# Minibinder variants against a Nocardioides EF-hand domain-containing protein

The target was an EF-hand domain-containing protein from Nocardioides, or possibly one domain of it.

Target sequence: MKRVLSAAALVLAGATLTACGGAPTDASESDFCDAMTSAGQSIVEQGEKDGDEKVDFGDAIDELESTGTPEGISDDAREGFESVLDAMKELDGKTVDEVNDESDDLDGDDEFGDYYLETCSGA

Starting binder: NEEELEEAIKKLAKRVKRFLKRISKIVKIFLRPYIKEVKEEEDEEDEEDDEEIMIKALYLFLKHLEERKKKKKQ

Predicted complex (target, then binder):
């Protein structure tokens, strides 16, 4: 009887869905830096496609979401990480000619970019 | 030889350039260390050309990927 038609499960799933901005927050710095390099490679590789081919950010998104960010990151920088992920998700599956992030507001992107530079420049 | 490698990388960068401009906000995050390195080289004409900065940064990133592959093989 408590299978209230997934209403309770939906609530838990809803919390899980809103946690799509809840990538791990305890990544090692090494894993984080590797993930950023791999994701960057995947993103650039999409640019070799023809204009009518679909962009596939799935591997980059999956790697970044599964890796997350280290504990030492600021709240603003973590917000930037999540903003970039959200932007990639919005663009995923559009064609090379359709993608455009000009109108996106990537809150925290400067702080995240600085964190990435500071944390991973020693590679 | 390294001159041919540089030309191949430059051709790749120009090939993907239009795409990277379309998603420049995202790309600037992933290329942040390389963009910083390019800007630290003295020859900066402020504002002169985000495209040239991005292409140079992409070149440095591609070299980094090549070095990373060598490390993994060793």
């Amino acid at each position: 009887m408590k299978r209230v038609l997934s209403a309770a499960a939906l609530v838990l799933a809803g919390a899980t869905l809103t946690a799509c901005g809840g990538a791990p927050t305890d990544a090692s710095e090494s894993d984080f830096c590797d993930a950023m390099t791999s994701a960057g490679q995947s993103i650039v590789e999409q640019g070799e496609k023809d204009g009518d081919e679909k962009v596939d950010f799935g591997d980059a998104i999956d790697e970044l979401e599964s890796t997350g960010t280290p504990e030492g990151i600021s709240d603003d920088a973590r917000e930037g990480f999540e903003s970039v992920l959200d932007a990639m998700k919005e663009l995923d599956g559009k064609t090379v000619d359709e993608v455009n992030d000009e109108s996106d507001d990537l809150d925290g992107d400067d702080e995240f970019g600085d964190y990435y530079l500071e944390t991973c420049s020693g590679a | 030889n390294e001159e041919e490698l540089e030309e191949a990388i430059k051709k790749l960068a120009k090939r993907v350039k239009r795409f990277l401009k379309r998603i420049s906000k995202i790309v600037k995050i992933f290329l942040r260390p390389y963009i910083k390195e390019v800007k630290e080289e003295e020859d900066e004409e402020d504002e002169e050309d985000d495209e040239e900065i991005m292409i140079k940064a992409l070149y440095l990133f591609l070299k980094h990927l090549e070095e990373r592959k060598k490390k993994k093989k060793q």

All structures and binding outcomes here came from computation, not from experiment.

## Helix 1 and the turn into helix 2

The first variant combined Leu12Lys, Arg22Lys and Val27Leu. In the parent, here the starting binder, Leu12 lay against target Glu48 and Val27 grazed target Ile43. Binder Arg22 rested on target Asp97 and Val99 and hydrogen-bonded to the backbones of Asp97 and Asp101. Predicted binding was essentially unchanged, so the parent was kept. Lys12 added a salt bridge to Glu48, Lys22 preserved the hydrogen bonds, and Leu27 packed against Ile43, but together they brought no net gain.

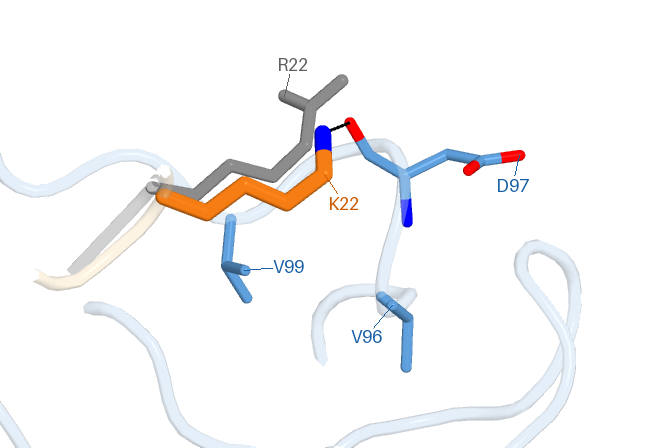
Arg22Lys near target Val96, Asp97 and Val99, with the old side chain in gray, the new one in orange and target residues in blue. Only one of the repeated predictions is pictured each time, with dashes for its possible hydrogen bonds; the discussion ignores those that don't recur across predictions.

Arg22Tyr, Ile23Tyr and Pro33Lys came next. Like Arg22, binder Ile23 had touched target Val99, while Pro33 sat against target Tyr116 and Leu117. This variant was predicted to bind worse. Tyr22 met target Asn100 but made none of arginine's hydrogen bonds, Tyr23 stayed on Val99, and Lys33 left Tyr116 for target Cys120 and Ser121. The missing bonds may have loosened helix 1, where binder Leu12 and Val16 came off target Glu48.

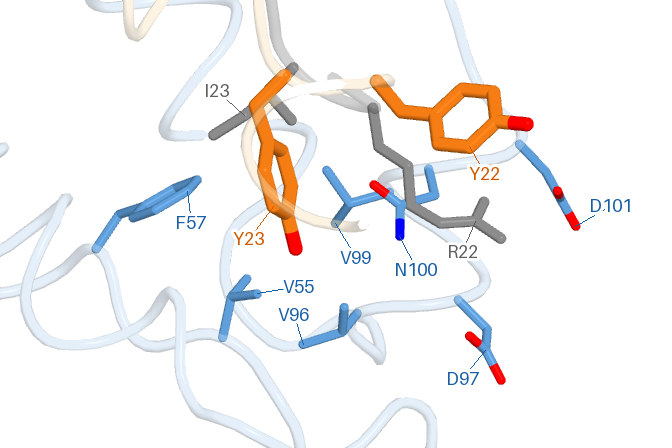
Arg22Tyr and Ile23Tyr, with target Phe57, Asp97, Val99, Asn100 and Asp101.

Another variant carried Val16Leu, Phe19Gln and Tyr34His. Val16 had covered target Gly47 and Glu48, Phe19 had nestled among target Gln46, Gly47, Val55, Phe57, Val96 and Val99, and Tyr34 only brushed target Tyr116. The prediction was for worse binding. Leu16 and His34 found no stable partner, and Gln19 hardly reached the target. A polar amide was probably a poor substitute for a ring in that largely hydrophobic pocket.

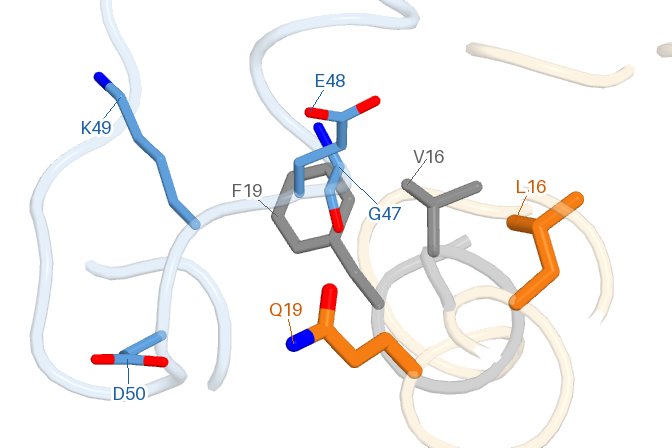
Phe19Gln and Val16Leu near target Gly47 to Asp50, with the old binder overlaid on the new pose.

Phe19Lys changed the same pocket residue, together with Arg32Lys and Phe61Trp. Arg32 had formed salt bridges with target Asp110 and Asp114, and Phe61 lay over target Gly40, Gln41 and Val44. Binding was predicted to be far worse. The binder shifted, leaving Lys19 at target Gly47 and Glu48, Lys32 paired only with Asp110, and Trp61 off Gln41. Burying a charge is costly, which may explain why lysine stayed out of the pocket.

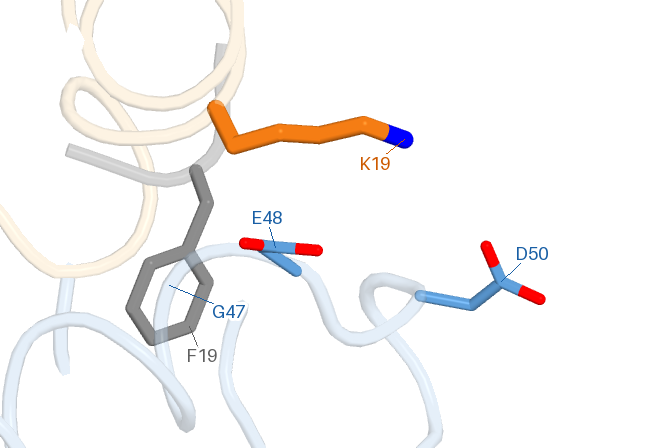
Phe19Lys near target Gly47, Glu48 and Asp50, with the old binder overlaid on the new pose.

Ser24Arg was tested with Met54Leu and His64Met. The backbone of Ser24 had hydrogen-bonded to target Asp101, Met54 had no lasting contact, and His64 skimmed target Thr37 and Ala123. The variant was predicted to bind about as well as the parent and was not adopted. Arg24 retained the bond, which needs no particular side chain, and Leu54 and Met64 stayed peripheral. These side chains seemed to contribute little.

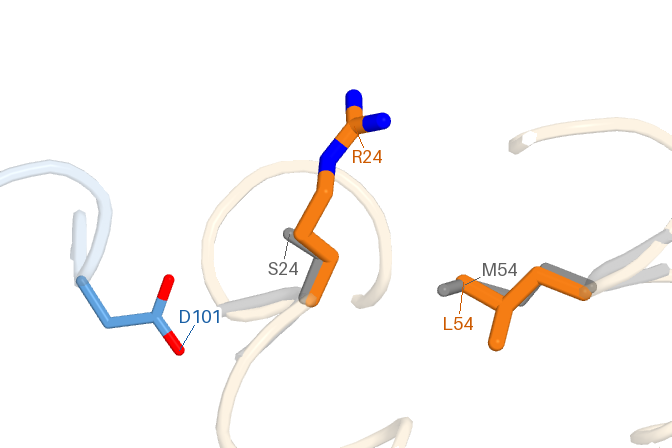
Ser24Arg and Met54Leu, shown with target Asp101.

Phe19Leu, Ile23Tyr and Lys71Phe replaced the pocket ring, the isoleucine on target Val99 and a lysine with no stable partner. Modelled binding was worse. Leu19 reached only target Gly47, Tyr23 touched target Phe57 and Val99, and Phe71 remained unengaged. Binder Ser24 and Lys25 also lost their backbone bonds to target Asp101. Hydrophobicity alone was apparently not enough at position 19, where the ring's length and flat shape may have mattered too.

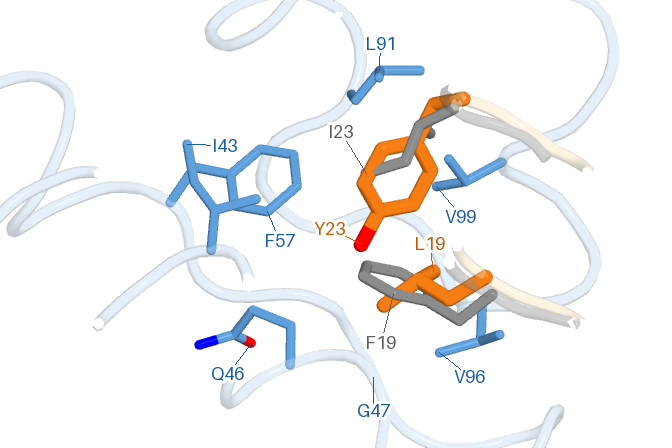
Phe19Leu and Ile23Tyr, with target Gly47, Phe57, Val96 and Val99.

## Helix 2 and the hydrophobic groove

Leu20Phe, Ile26Thr and Arg32Tyr were made together. Leu20 had rested on target Val44, and Arg32 had paired with target Asp110 and Asp114. Ile26 packed against target Ala87 and Met88 while its backbone bonded to target Asp101. This combination was predicted to bind worse. Phe20 made only glancing contact, Thr26 kept just Ala87, and Tyr32 offered a hydrogen bond to Asp114 in place of the salt bridges. Poorer nonpolar packing and lost charge pairing could both have contributed.

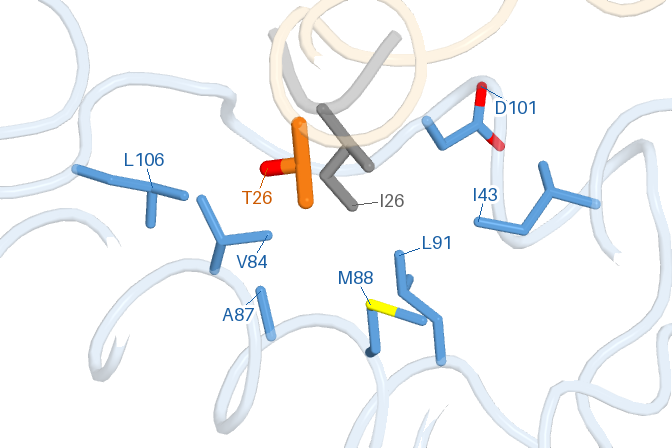
Ile26Thr among target Ile43, Ala87, Met88 and Asp101.

The next variant contained Leu12Asn, Ile29Met and Leu58Phe. On the target, Leu12 had touched Glu48, Ile29 had touched Val84, Asp109 and Phe112, and Leu58 had touched Val44. Its predicted binding was far worse. No reliable bound structure emerged, so contacts could not explain the drop.

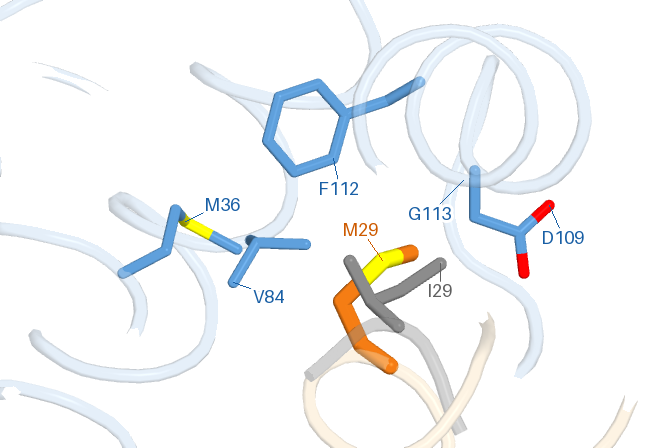
Ile29Met, with target Met36, Val84, Asp109 and Phe112.

Leu20Met, Val27Arg and Lys36Glu altered the leucine on target Val44, the valine grazing target Ile43 and a lysine lying on target Leu117. The variant was predicted to bind better and became the parent, carrying all three mutations forward. Met20 and Glu36 kept the old partners, while Arg27 had no persistent contact. Binder Val16 gained Val44 and binder Phe19 gained Ile43, although Arg32 lost its salt bridge to target Asp110. Flexible methionine may have let helix 1 settle more closely, but no mutation was tested alone.

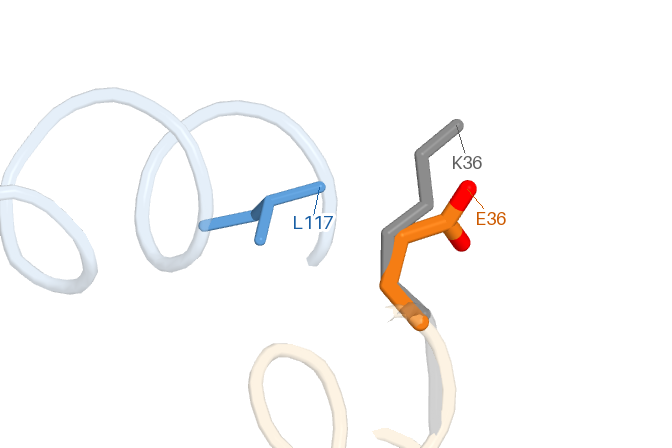
Lys36Glu beside target Leu117.

On this parent, Leu12Met was paired with Phe30Met. Leu12 still touched target Glu48, and Phe30 filled a groove lined by target Met36, Ala39, Gly40, Ile43, Leu64, Val84 and Met88. Far worse binding was predicted. Met12 lost its contact, Met30 reached only Met36, Ala39 and Ile43, and binder Ser24 and Ile26 lost their backbone bonds to target Asp101. The slimmer side chain probably could not span the groove as the ring had.

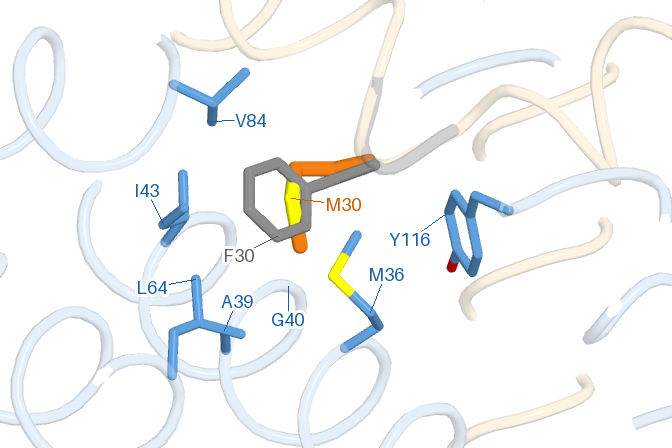
Phe30Met among target Met36, Ala39, Ile43, Leu64 and Val84.

Phe30Val changed that groove residue again, alongside Arg22Phe and Tyr34Val. Arg22 had hydrogen-bonded to the backbones of target Asp97, Val99 and Asp101, whereas Tyr34 had no regular partner. This set was predicted to bind far worse. The binder could not be placed with confidence, so any reason was conjecture, though valine is small for that groove and a phenylalanine side chain cannot donate hydrogen bonds.

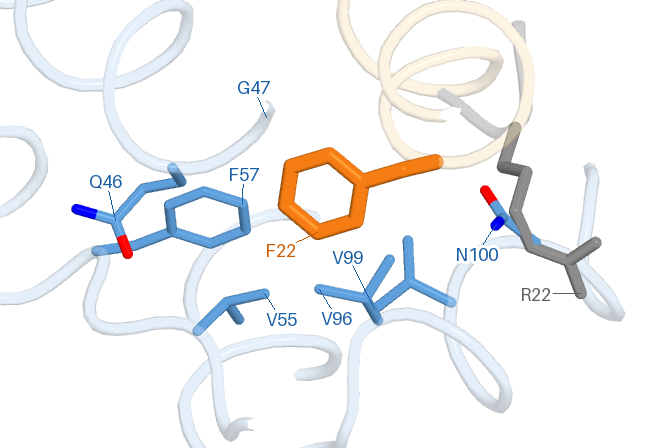
Arg22Phe, with target Phe57, Val96, Val99 and Asn100.

Ser24Tyr, Ile29Gln and Pro33Tyr followed. Ser24 had bonded through its backbone to target Asp101, Ile29 lay on target Val84, Asp109 and Phe112, and Pro33 lay on target Tyr116 and Leu117. Computed binding was worse than the parent's. Tyr24 kept its bond, and Gln29 kept its neighbours while adding hydrogen bonds to the target backbone at Asp109 and Gly113. However, Tyr33 left Tyr116, and binder Lys25 lost its bonds to target Glu102 and Asp104. The new bonds perhaps failed to offset those losses and the cost of an amide in nonpolar surroundings.

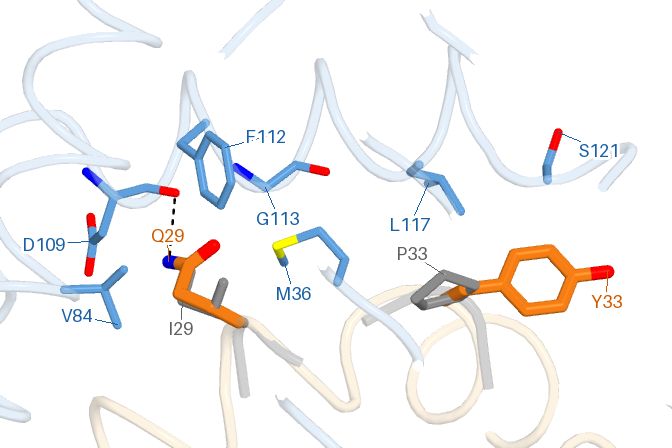
Ile29Gln and Pro33Tyr, with target Val84, Asp109, Phe112, Leu117 and Ser121.

## Around the target's acidic loop

Arg22Met and Phe61Ile replaced the arginine bonded to target Asp97, Val99 and Asp101 and the ring covering target Gly40, Gln41 and Val44. The pair was predicted to bind far worse. There was no trustworthy pose from which to read contacts. Losing arginine's hydrogen-bond donors, the flat ring over the glycine, or both might have been responsible.

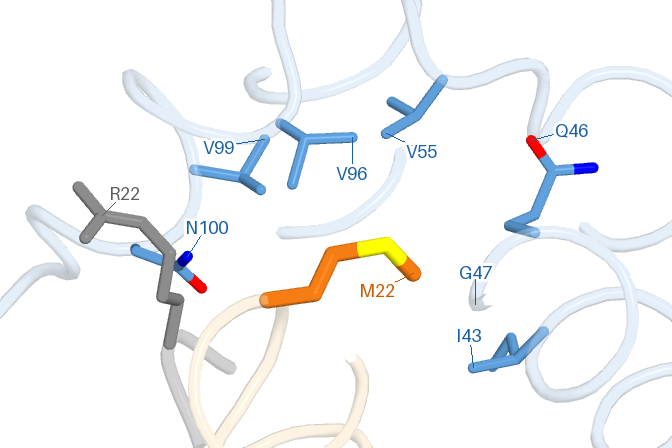
Arg22Met, with target Val55, Val96, Val99 and Asn100.

Arg15Glu, Ile26Leu and Arg32Gln formed the next variant. Arg15 had lightly touched target Gly47 and Glu48, Ile26 had engaged target Ala87, Met88 and Asp101, and Arg32 held a salt bridge to target Asp114. Predicted binding worsened. Glu15 placed a negative charge near Glu48, and Gln32 disengaged. Leu26 added packing against target Ile43 and Phe57 but lost the backbone bond to Asp101. Less favorable charges against this acidic target, along with the lost bond, plausibly outweighed the extra packing.

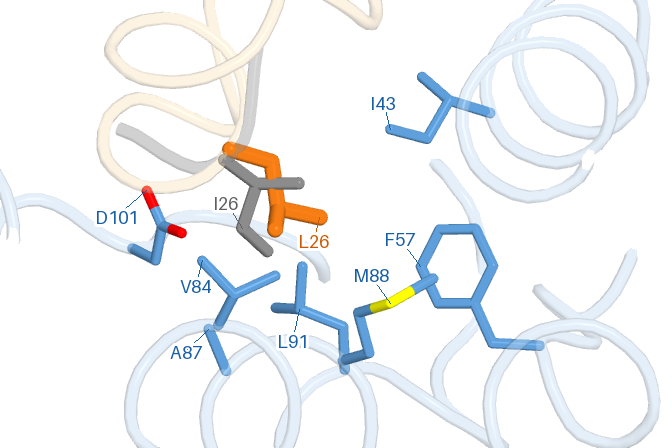
Ile26Leu among target Ile43, Phe57, Ala87, Met88 and Asp101.

Phe19Ile, Ile23Lys and Lys25Asn were introduced together. Phe19 had occupied its pocket and Ile23 had leaned on target Val99. Lys25 stretched along target Asp101, Glu102, Asp104 and Leu106, hydrogen-bonding to all but the leucine. The variant was expected to bind far worse. In a shifted pose, Ile19 touched only target Glu48, Lys23 scarcely reached target Asn100, and Asn25 met target Ser103 while keeping the bond to Asp104. Weakening the hold on both pocket and loop likely displaced the binder.

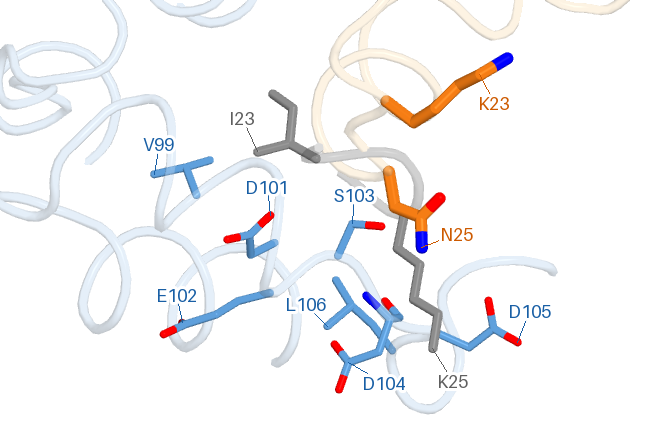
Lys25Asn and Ile23Lys, with target Val99 and Asp101 to Leu106.

Lys25Pro changed the same loop-binding lysine, in company with Pro33Arg and Lys69Arg. Pro33 had sat on target Tyr116 and Leu117, and Lys69 just reached target Gln41. The prediction was far worse binding. Pro25 only grazed the loop, Arg33 bonded to the backbones of target Cys120 and Ser121, and Arg69 had no stable contact. Proline lacks both a backbone NH and a positive charge, which probably left it unable to hold the acidic loop.

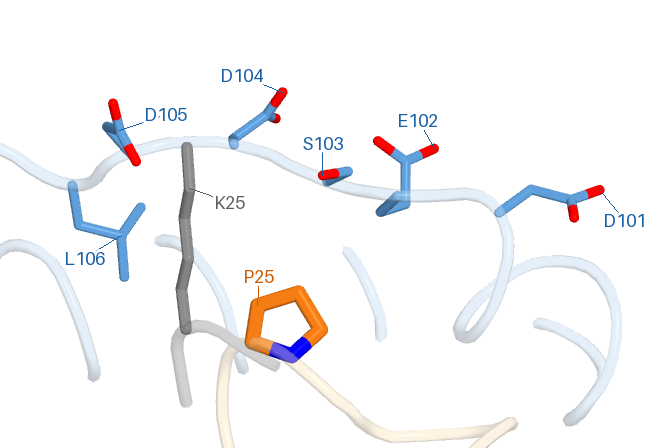
Lys25Pro beside target Asp101 to Leu106.

## Contacts at target Glu48 and Phe112

Leu12Lys was combined with Ala13Val. Leu12 had lain against target Glu48, and Ala13 had no sustained contact. This variant was predicted to bind better, and both mutations passed into the parent. Lys12 kept the packing and added a salt bridge to Glu48, while Val13 stayed unengaged. The charge pair was a plausible cause, but it had also formed in the first variant without a net gain, so the accompanying mutations or the different parent may have mattered.

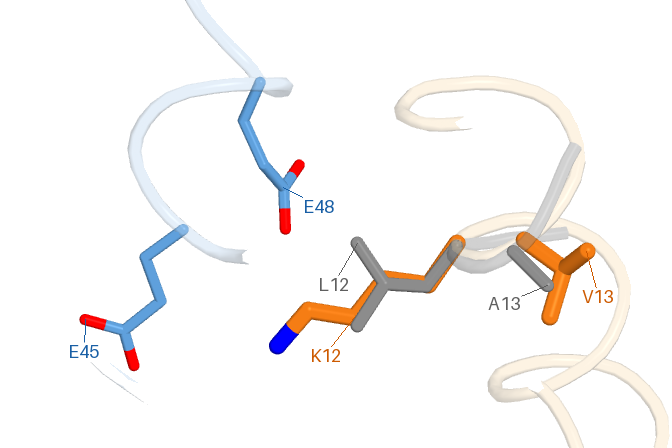
Leu12Lys and Ala13Val near target Glu45 and Glu48.

Ile29Val, Glu47Pro and Lys72Ala were then added. Ile29 had contacted target Val84, Asp109 and Phe112, whereas binder Glu47, in a loop, and binder Lys72 had no steady partners. Predicted binding was better, and all three were retained. Val29 kept the nonpolar Val84 and Phe112 but dropped Asp109, and binder Arg32 lost a hydrogen bond to the backbone of target Gly113. Pro47 and Ala72 remained off the interface. The contacts did not explain the gain, although proline might have stiffened the binder's loop.

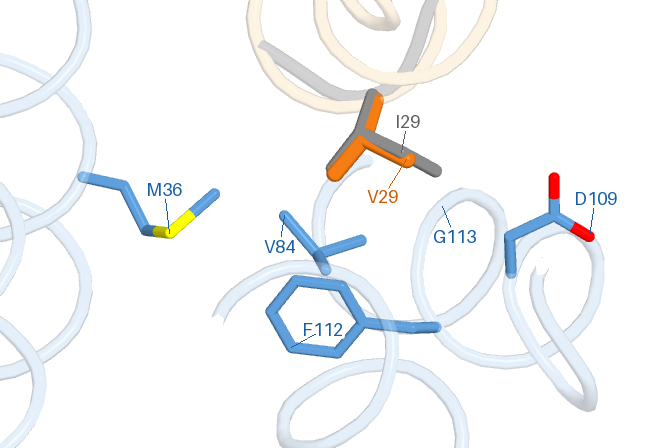
Ile29Val, with target Met36, Val84, Asp109 and Phe112.

## The whole interface

The best design carried Leu12Lys, Ala13Val, Leu20Met, Val27Arg, Ile29Val, Lys36Glu, Glu47Pro and Lys72Ala. It was predicted to bind far better than the starting binder, and its interface was modelled with confidence.

Final binder: NEEELEEAIKKKVKRVKRFMKRISKIRKVFLRPYIEEVKEEEDEEDPEDDEEIMIKALYLFLKHLEERKKKAKQ

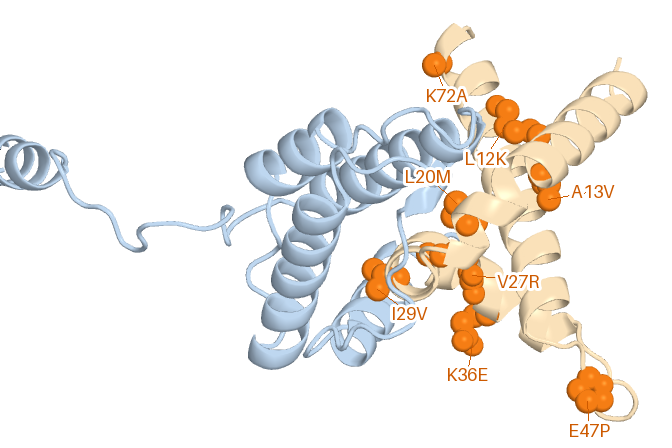
The final complex, with the target in pale blue, the binder in pale orange and side chains that differ from the start as orange spheres.

Because mutations always came in groups, preferences at single positions were inferences. The predictions favored two aromatic anchors on the binder: Phe19 in the pocket of target Val55, Phe57, Val96 and Val99, and Phe30 in the groove of target Met36, Ile43, Leu64, Val84 and Met88. Around them they favored nonpolar packing by binder Val16, Met20, Ile23, Ile26, Val29 and Pro33, with binder Leu58 and Phe61 covering target Val44.

At the acidic loop, they favored binder Arg22 and Lys25 as long, positive hydrogen-bond donors, with lysine apparently tolerated at position 22, and a backbone at positions 24 to 26 free to bond to target Asp101. At the edges, they favored positive partners for the target's acids: binder Lys12 and Arg15 for Glu48, binder Lys28 for Asp109 and Asp110, and binder Arg32 for Asp114.

Variants were predicted to bind worse whenever they replaced Phe19, Phe30 or Phe61, removed the positive charge at binder position 15, 22, 25 or 32, or put a larger residue at position 23 or 33. Those predicted to bind better left the anchors and loop-binding residues in place and adjusted the positions around them.